Interviewer: The target is a DUF86 domain-containing protein from Gammaproteobacteria.

Target sequence: MDRFGDNYQESILEHVKQCLEELEELQAISTSRTWTRLEYRAAERLLHILIEAAIGYAKQRVKKTAVAIPSDAYQAFEKLVDLNILNAQELVTWKKIIGLRNVLVHDYLNLNRELIKSIIDKQDYKVIADFFAKA

Starting minibinder: QLEEEFDDEEFREFLRELIRESDDVLEVAFILDDPEFIERFRRRFARAVRSGGDEEVIEELLELLREEGAEGDFEEVLRRFFRRRRQ

Predicted structure:
Amino acid sequence: MDRFGDNYQESILEHVKQCLEELEELQAISTSRTWTRLEYRAAERLLHILIEAAIGYAKQRVKKTAVAIPSDAYQAFEKLVDLNILNAQELVTWKKIIGLRNVLVHDYLNLNRELIKSIIDKQDYKVIADFFAKA
Amino acid sequence: QLEEEFDDEEFREFLRELIRESDDVLEVAFILDDPEFIERFRRRFARAVRSGGDEEVIEELLELLREEGAEGDFEEVLRRFFRRRRQ
Repeated sequence: MDRFGDNYQESILEHVKQCLEELEELQAISTSRTWTRLEYRAAERLLHILIEAAIGYAKQRVKKTAVAIPSDAYQAFEKLVDLNILNAQELVTWKKIIGLRNVLVHDYLNLNRELIKSIIDKQDYKVIADFFAKA
Repeated sequence: QLEEEFDDEEFREFLRELIRESDDVLEVAFILDDPEFIERFRRRFARAVRSGGDEEVIEELLELLREEGAEGDFEEVLRRFFRRRRQ
């Protein structure tokens, strides 16, 4: 918890834990019934928050190593590979997660409901939780 | 002007099935984040639908998937989708 020595990072990790608990609740509901419209919007919001928190956290890690602040999300994770904080396989996974973020923002072809439900039902968001656990 | 009017409903139905059936939904999302590929795929998908699932037209669609490295779940769901329509 204190390996970063920064209350800001503790606050992010606490917020992330709360998001993950709420996503788990939504997954449990989904096993017994269809989500209400408000539950769908909560699921979409929670995933967005989780992904943006990871991107912001990655940018802060890069900034603290005296490297230029990354201009986009993918560049942040590339820099973490350069710093030996992530490996190449993890970078491939983050390319996919950034792709997901972009698709969700634009609601491309009106597919967000299917994407959000599938990701939460299958717990595909847990790779993002793993990122916070190792950092 | 009626240029480029394509009924997306069948394409969206295919994509919904892909998302539901995929073992790797993050990979699907990554591919969906490539608008140039999706537009090319969409146009060829439309031709395959209009042809009634003609095998040569479907093969063109599969070749497009191979060129872009979008294999596996896309190919499996695509073949299943058109197999049902030929019935």

All structures and binding effects here are computed, not measured, and may be mistaken.

Is this binder improved by replacing F with D at position 30?

Designer: It appears not; predicted binding hardly changes. F30, in the binder's second helix, lies against the target's K95 and K96. Aspartate still touches K96 and forms a salt bridge with K95, so charge pairing may make up for the lost ring. The starting design remains the incumbent.

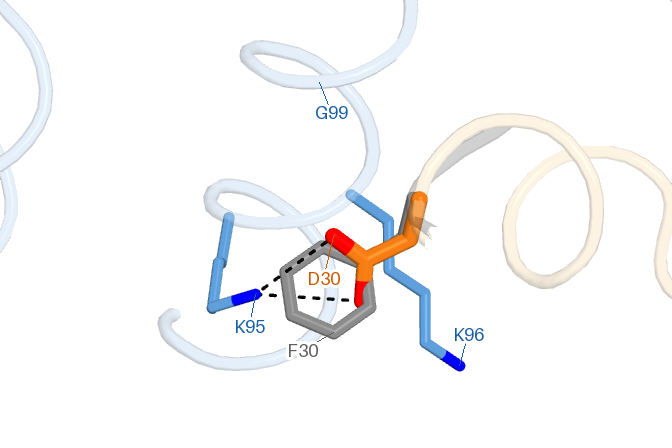
F to D at position 30 beside target K95 and K96, with the old side chain gray, the new one orange and target residues blue. Only one of the repeated predictions is pictured each time, with dashes for its possible hydrogen bonds; the text counts only contacts that most of the models share.

Interviewer: Does it bind better with R to F at position 12 and R to M at position 16?

Designer: No, the prediction is worse. In the first helix, residue 12 moves from the target's L109 to L111. M16 touches target L111 and E114 but cannot keep arginine's salt bridge with E114. Either replacement could be responsible, and neither is kept.

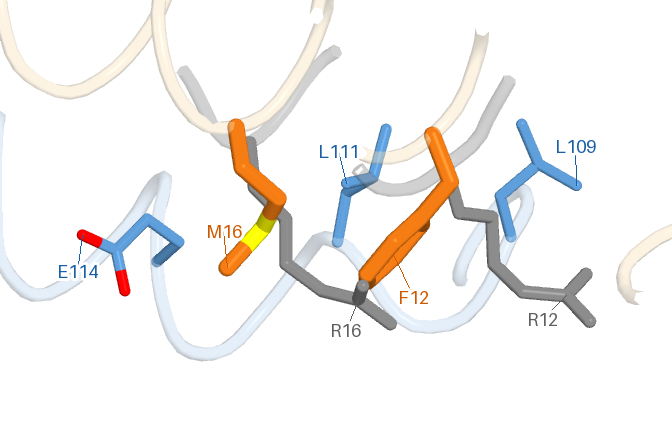
R to F at position 12 and R to M at position 16, with target L109, L111 and E114.

Interviewer: Would binding be better or worse after D to N at position 8, D to E at position 24 and L to V at position 26?

Designer: Much worse, the prediction says, and the binder shifts on the target. Residue 8 has no stable contact either way. Loop residue 24 loses its salt bridge with target K96, and residue 26 leaves target K96 and I97 for A53. The shorter valine may fill leucine's place poorly, but that is not tested alone. The incumbent stays.

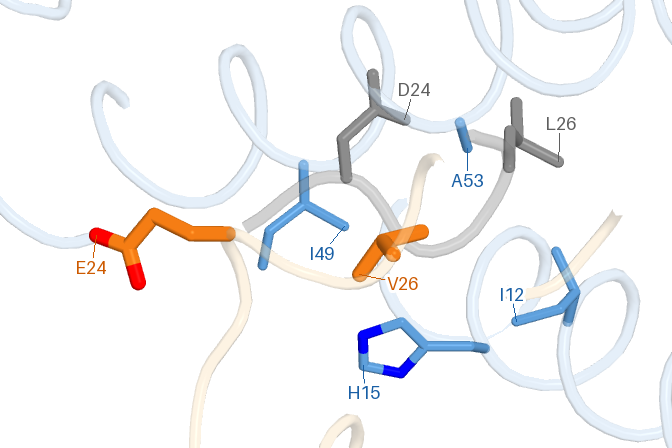
L to V at position 26 and D to E at position 24, with the old binder laid onto the new pose near target I12, H15, I49 and A53.

Interviewer: Is S to E at position 22 a neutral replacement?

Designer: Yes, it is predicted to be about neutral, and is not adopted. This loop residue hydrogen-bonds to the target's K122 through the backbone before and after, which probably explains why the side chain matters little.

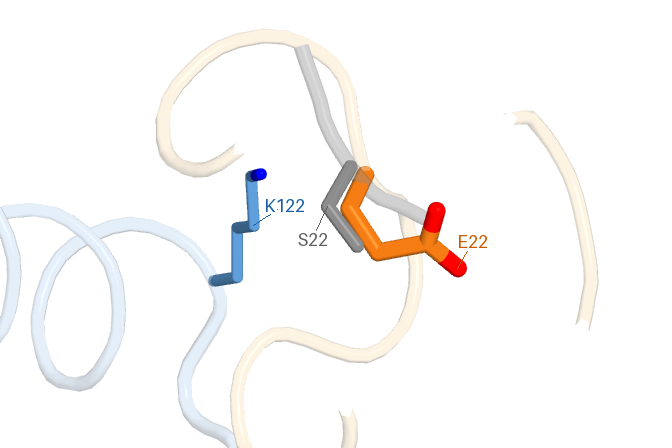
S to E at position 22, with target K122.

Interviewer: Is the design with D to E at position 33 stronger or weaker than the incumbent?

Designer: Weaker, as modelled, so it is dropped. D33, in the second helix, touches the target's G99 and N102 and hydrogen-bonds to N102. Glutamate retains all that and also reaches target V103. The contacts don't explain the loss, though a longer acid may be awkward to accommodate here.

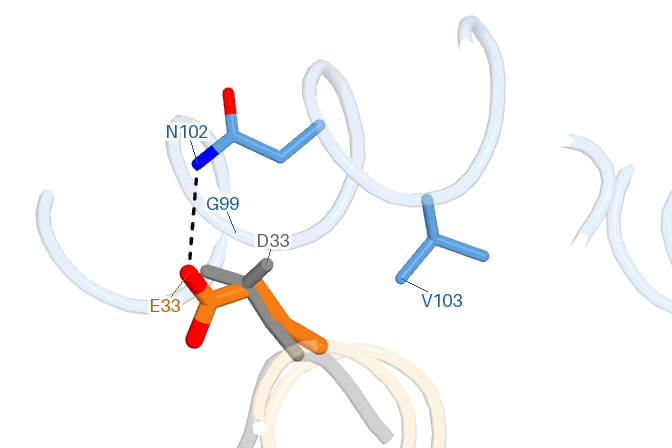
D to E at position 33, with target G99, N102 and V103.

Interviewer: How do R to D at position 16, I to Q at position 19 and L to Q at position 26 alter the interaction?

Designer: The predicted interaction is greatly diminished, with no reliable placement of the binder. In the incumbent, R16 pairs with target E114, I19 meets target L111, E114 and L115, and L26 meets target K96 and I97. Putting an acid near E114 and making the hydrophobic anchors polar could each hurt. None is kept.

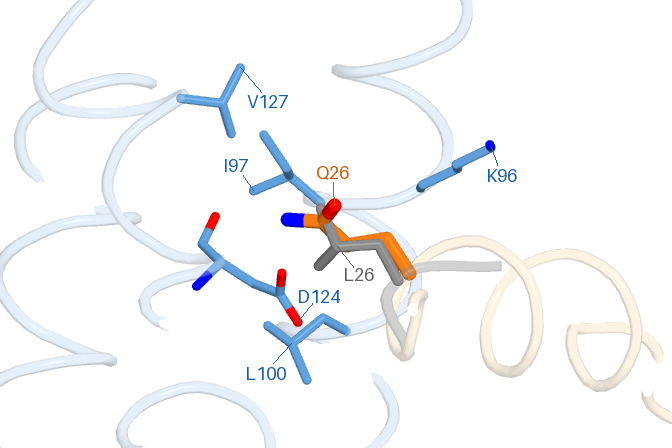
L to Q at position 26, with the variant laid onto the earlier pose near target K96, I97, L100, D124 and V127.

Interviewer: Is the binder improved by I to K at position 19 and V to K at position 25?

Designer: It appears not; predicted binding worsens sharply, and the design is set aside. I19 had covered the target's L111 and L115, while V25 sat against its S118 and I119. The pose is now too uncertain to read contacts from. Burying charge against leucines is a plausible cost, but the replacements cannot be separated.

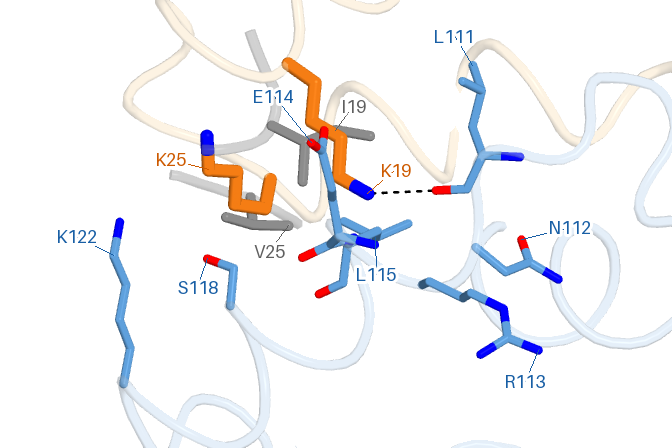
I to K at position 19 and V to K at position 25, with target residues including L111, L115, S118 and K122.

Interviewer: Does it bind better with R to N at position 12 and A to I at position 29?

Designer: No, it is predicted to be far worse, again without a trustworthy pose. R12 had rested on the target's L109, and A29, in the second helix, on its L100. Asparagine may be too short, or isoleucine too bulky for a space suited to alanine. The starting design is still the incumbent.

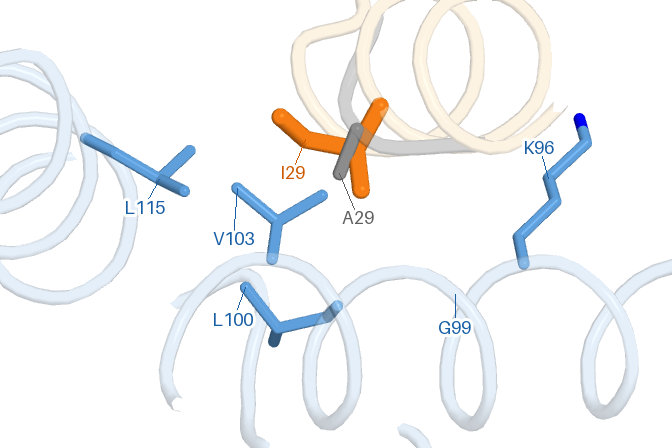
A to I at position 29, with target residues including G99, L100 and V103.

Interviewer: Would binding be better or worse after D to G at position 33?

Designer: Better, by the prediction, making this the new incumbent. Glycine gives up aspartate's hydrogen bond to target N102 and only grazes G99, N102 and V103. Elsewhere, binder D8 gains contact with target L109, and binder L15 with target Y108, while binder I19 and L26 lose touch with target E114 and I97, respectively. Since the longer glutamate fared worse, I infer that an acidic side chain here costs more, through crowding or shedding water, than its hydrogen bond returns.

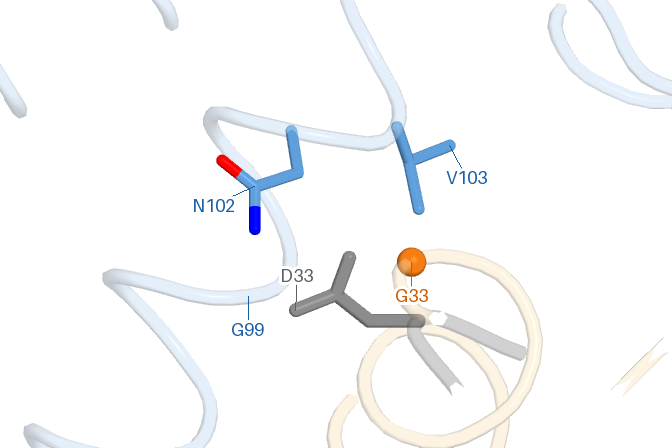
D to G at position 33, with target G99, N102 and V103.

Interviewer: Taken together, are I to V at position 38, R to K at position 42 and R to E at position 47 neutral?

Designer: No, they are predicted to be detrimental, and are left behind. All lie in the third helix. Residue 38 still meets the target's Y108, residue 42 still only brushes it, and residue 47 has no lasting target contact. Binder D8 loses hold of target L109, but these small differences offer no clear explanation.

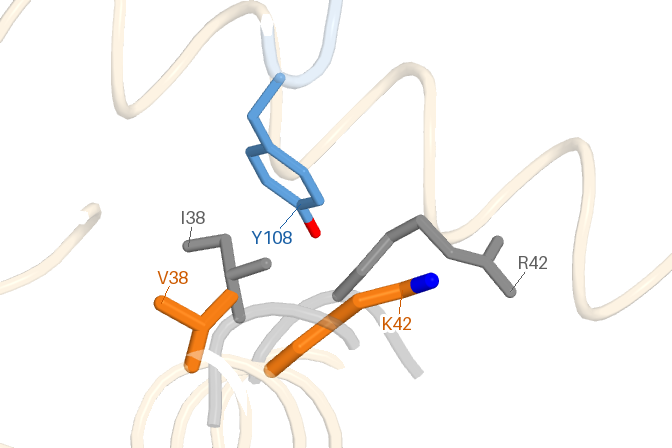
I to V at position 38 and R to K at position 42, with target Y108.

Interviewer: Is the design with R to W at position 12 stronger or weaker than the incumbent?

Designer: Far weaker in the prediction, so arginine stays. R12 lies along the target's L109 and L111. Tryptophan touches Y108 and L111 instead, while binder F11 loses target Y108 and L109, and binder D8 loses L109. This target loop seems to suit a long, flexible side chain, which also fits the poorer designs containing phenylalanine or asparagine here.

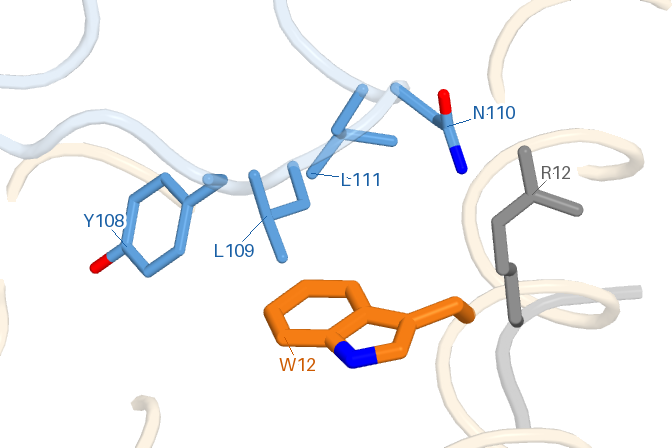
R to W at position 12, with target Y108, L109, N110 and L111.

Interviewer: How do V to R at position 25 and E to M at position 27 alter the interaction?

Designer: It is predicted to be enhanced, and this design becomes the incumbent. Both are in the second helix. R25 keeps valine's contacts with target S118 and K122, leaves I119, and forms a salt bridge with target D124. M27 trades a salt bridge with target K96 for packing against that lysine. Either could supply the gain. A positive charge is evidently tolerated at 25, so the earlier double-lysine result may owe more to position 19.

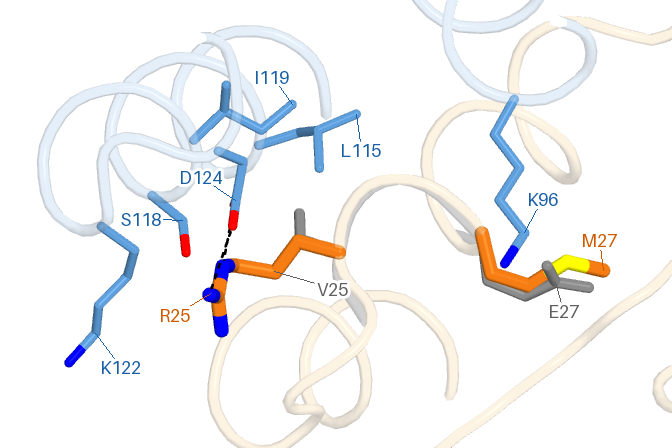
V to R at position 25 and E to M at position 27, with target residues including K96, S118, K122 and D124.

Interviewer: Is the binder improved by R to W at position 25, I to T at position 38 and E to H at position 71?

Designer: It appears not; modelled binding worsens, and the incumbent holds. W25 reaches the target's hydrophobic L100, I119 and V127 but forfeits the salt bridge with D124. T38 only skims target Y108, and loop residue 71 loses its faint contact with target Q89 and K96. Binder D24 and M27 also lose their interactions with K96. The added hydrophobic contact apparently fails to offset these losses.

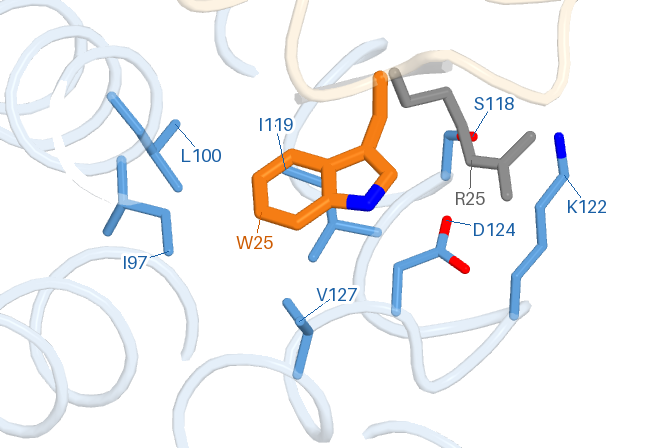
R to W at position 25, with target residues including L100, I119, D124 and V127.

Interviewer: Does it bind better with D to L at position 8, P to K at position 35 and I to R at position 38?

Designer: Yes, predicted binding is better, and all three carry forward. L8 lightly touches the target's Y108 and L109, where aspartate brushed only L109. Residue 35, in the third helix, makes no steady contact in either form. R38 rests against Y108 as isoleucine did. Arginine can pair favorably with an aromatic ring, but the contacts change too little to say what helps.

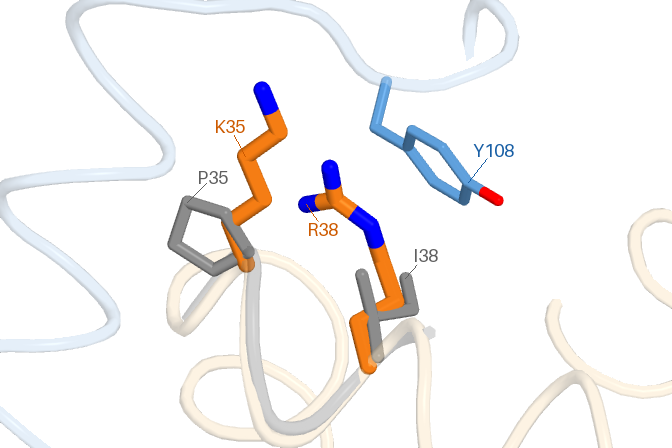
I to R at position 38 and P to K at position 35, with target Y108.

Interviewer: Would binding be better or worse after R to Y at position 16?

Designer: Neither; it is expected to be similar, so R16 stays. Tyrosine gives up the salt bridge with target E114 but lies against both E114 and L111. That suggests the charge pair is dispensable when other contact takes its place.

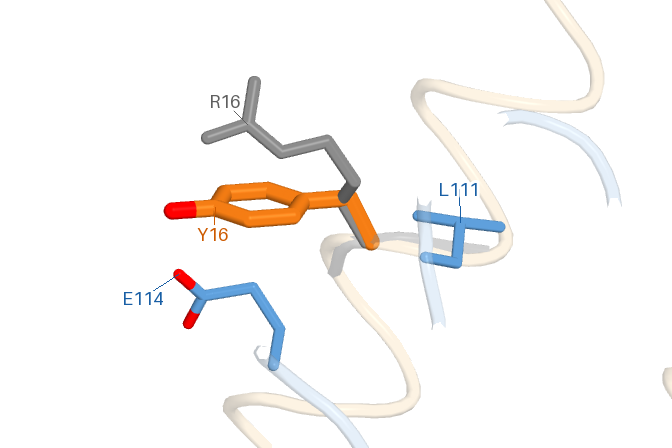
R to Y at position 16, with target L111 and E114.

Interviewer: Is it neutral to combine M to P at position 27, R to Q at position 38 and E to N at position 68?

Designer: No, the predicted effect is detrimental, and the incumbent stands. P27 still touches target K96, and Q38 target Y108, though proline may strain the second helix. In the fourth helix, E68's salt bridge and backbone hydrogen bond with target K95 give way to a hydrogen bond from N68. Binder D24 also loses its salt bridge with K96 and sits near the like-charged target D124. Any of these could contribute.

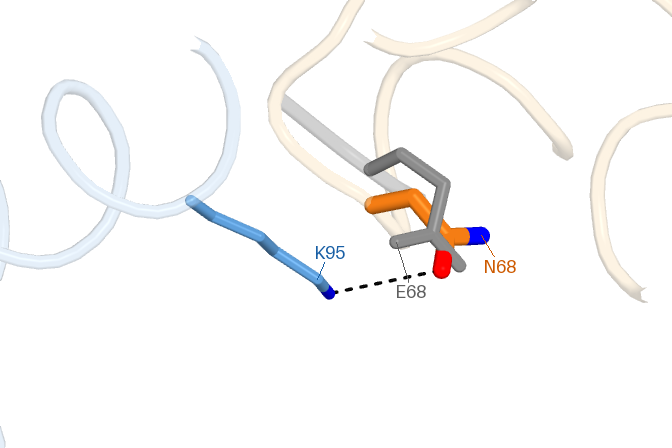
E to N at position 68, with target K95.

Interviewer: Which design comes out best overall?

Designer: The one carrying L8, R25, M27, G33, K35 and R38. It is predicted to bind far better than the start, with a confidently modelled interface.

Final sequence: QLEEEFDLEEFREFLRELIRESDDRLMVAFILGDKEFRERFRRRFARAVRSGGDEEVIEELLELLREEGAEGDFEEVLRRFFRRRRQ

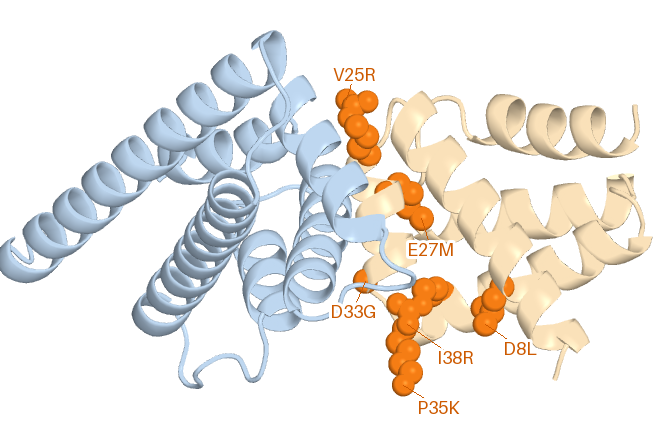
The whole final complex, with the target pale blue, the binder pale orange and side chains that differ from the start as orange spheres.

Interviewer: What does this target want from a binder?

Designer: The predictions favor a hydrophobic core: binder L15, I19, V28 and L32 over target L111 and L115, L26 against target I97, and a small A29 against target L100. Binder F11 and R38 meet target Y108. Around that core they favor complementary charges, with binder R25 facing target D124, and binder D24 and E68 facing target K96 and K95. Binder M27 also lies along K96.

The clearest single-replacement evidence favors glycine over an acid at binder position 33, and arginine over tryptophan at 12. Positions 16, 22 and 30 each tolerate a quite different side chain. On less certain evidence from combined replacements, the predictions discourage polar residues at 19 and 26, a shorter side chain at 26, bulk at 29 and proline at 27.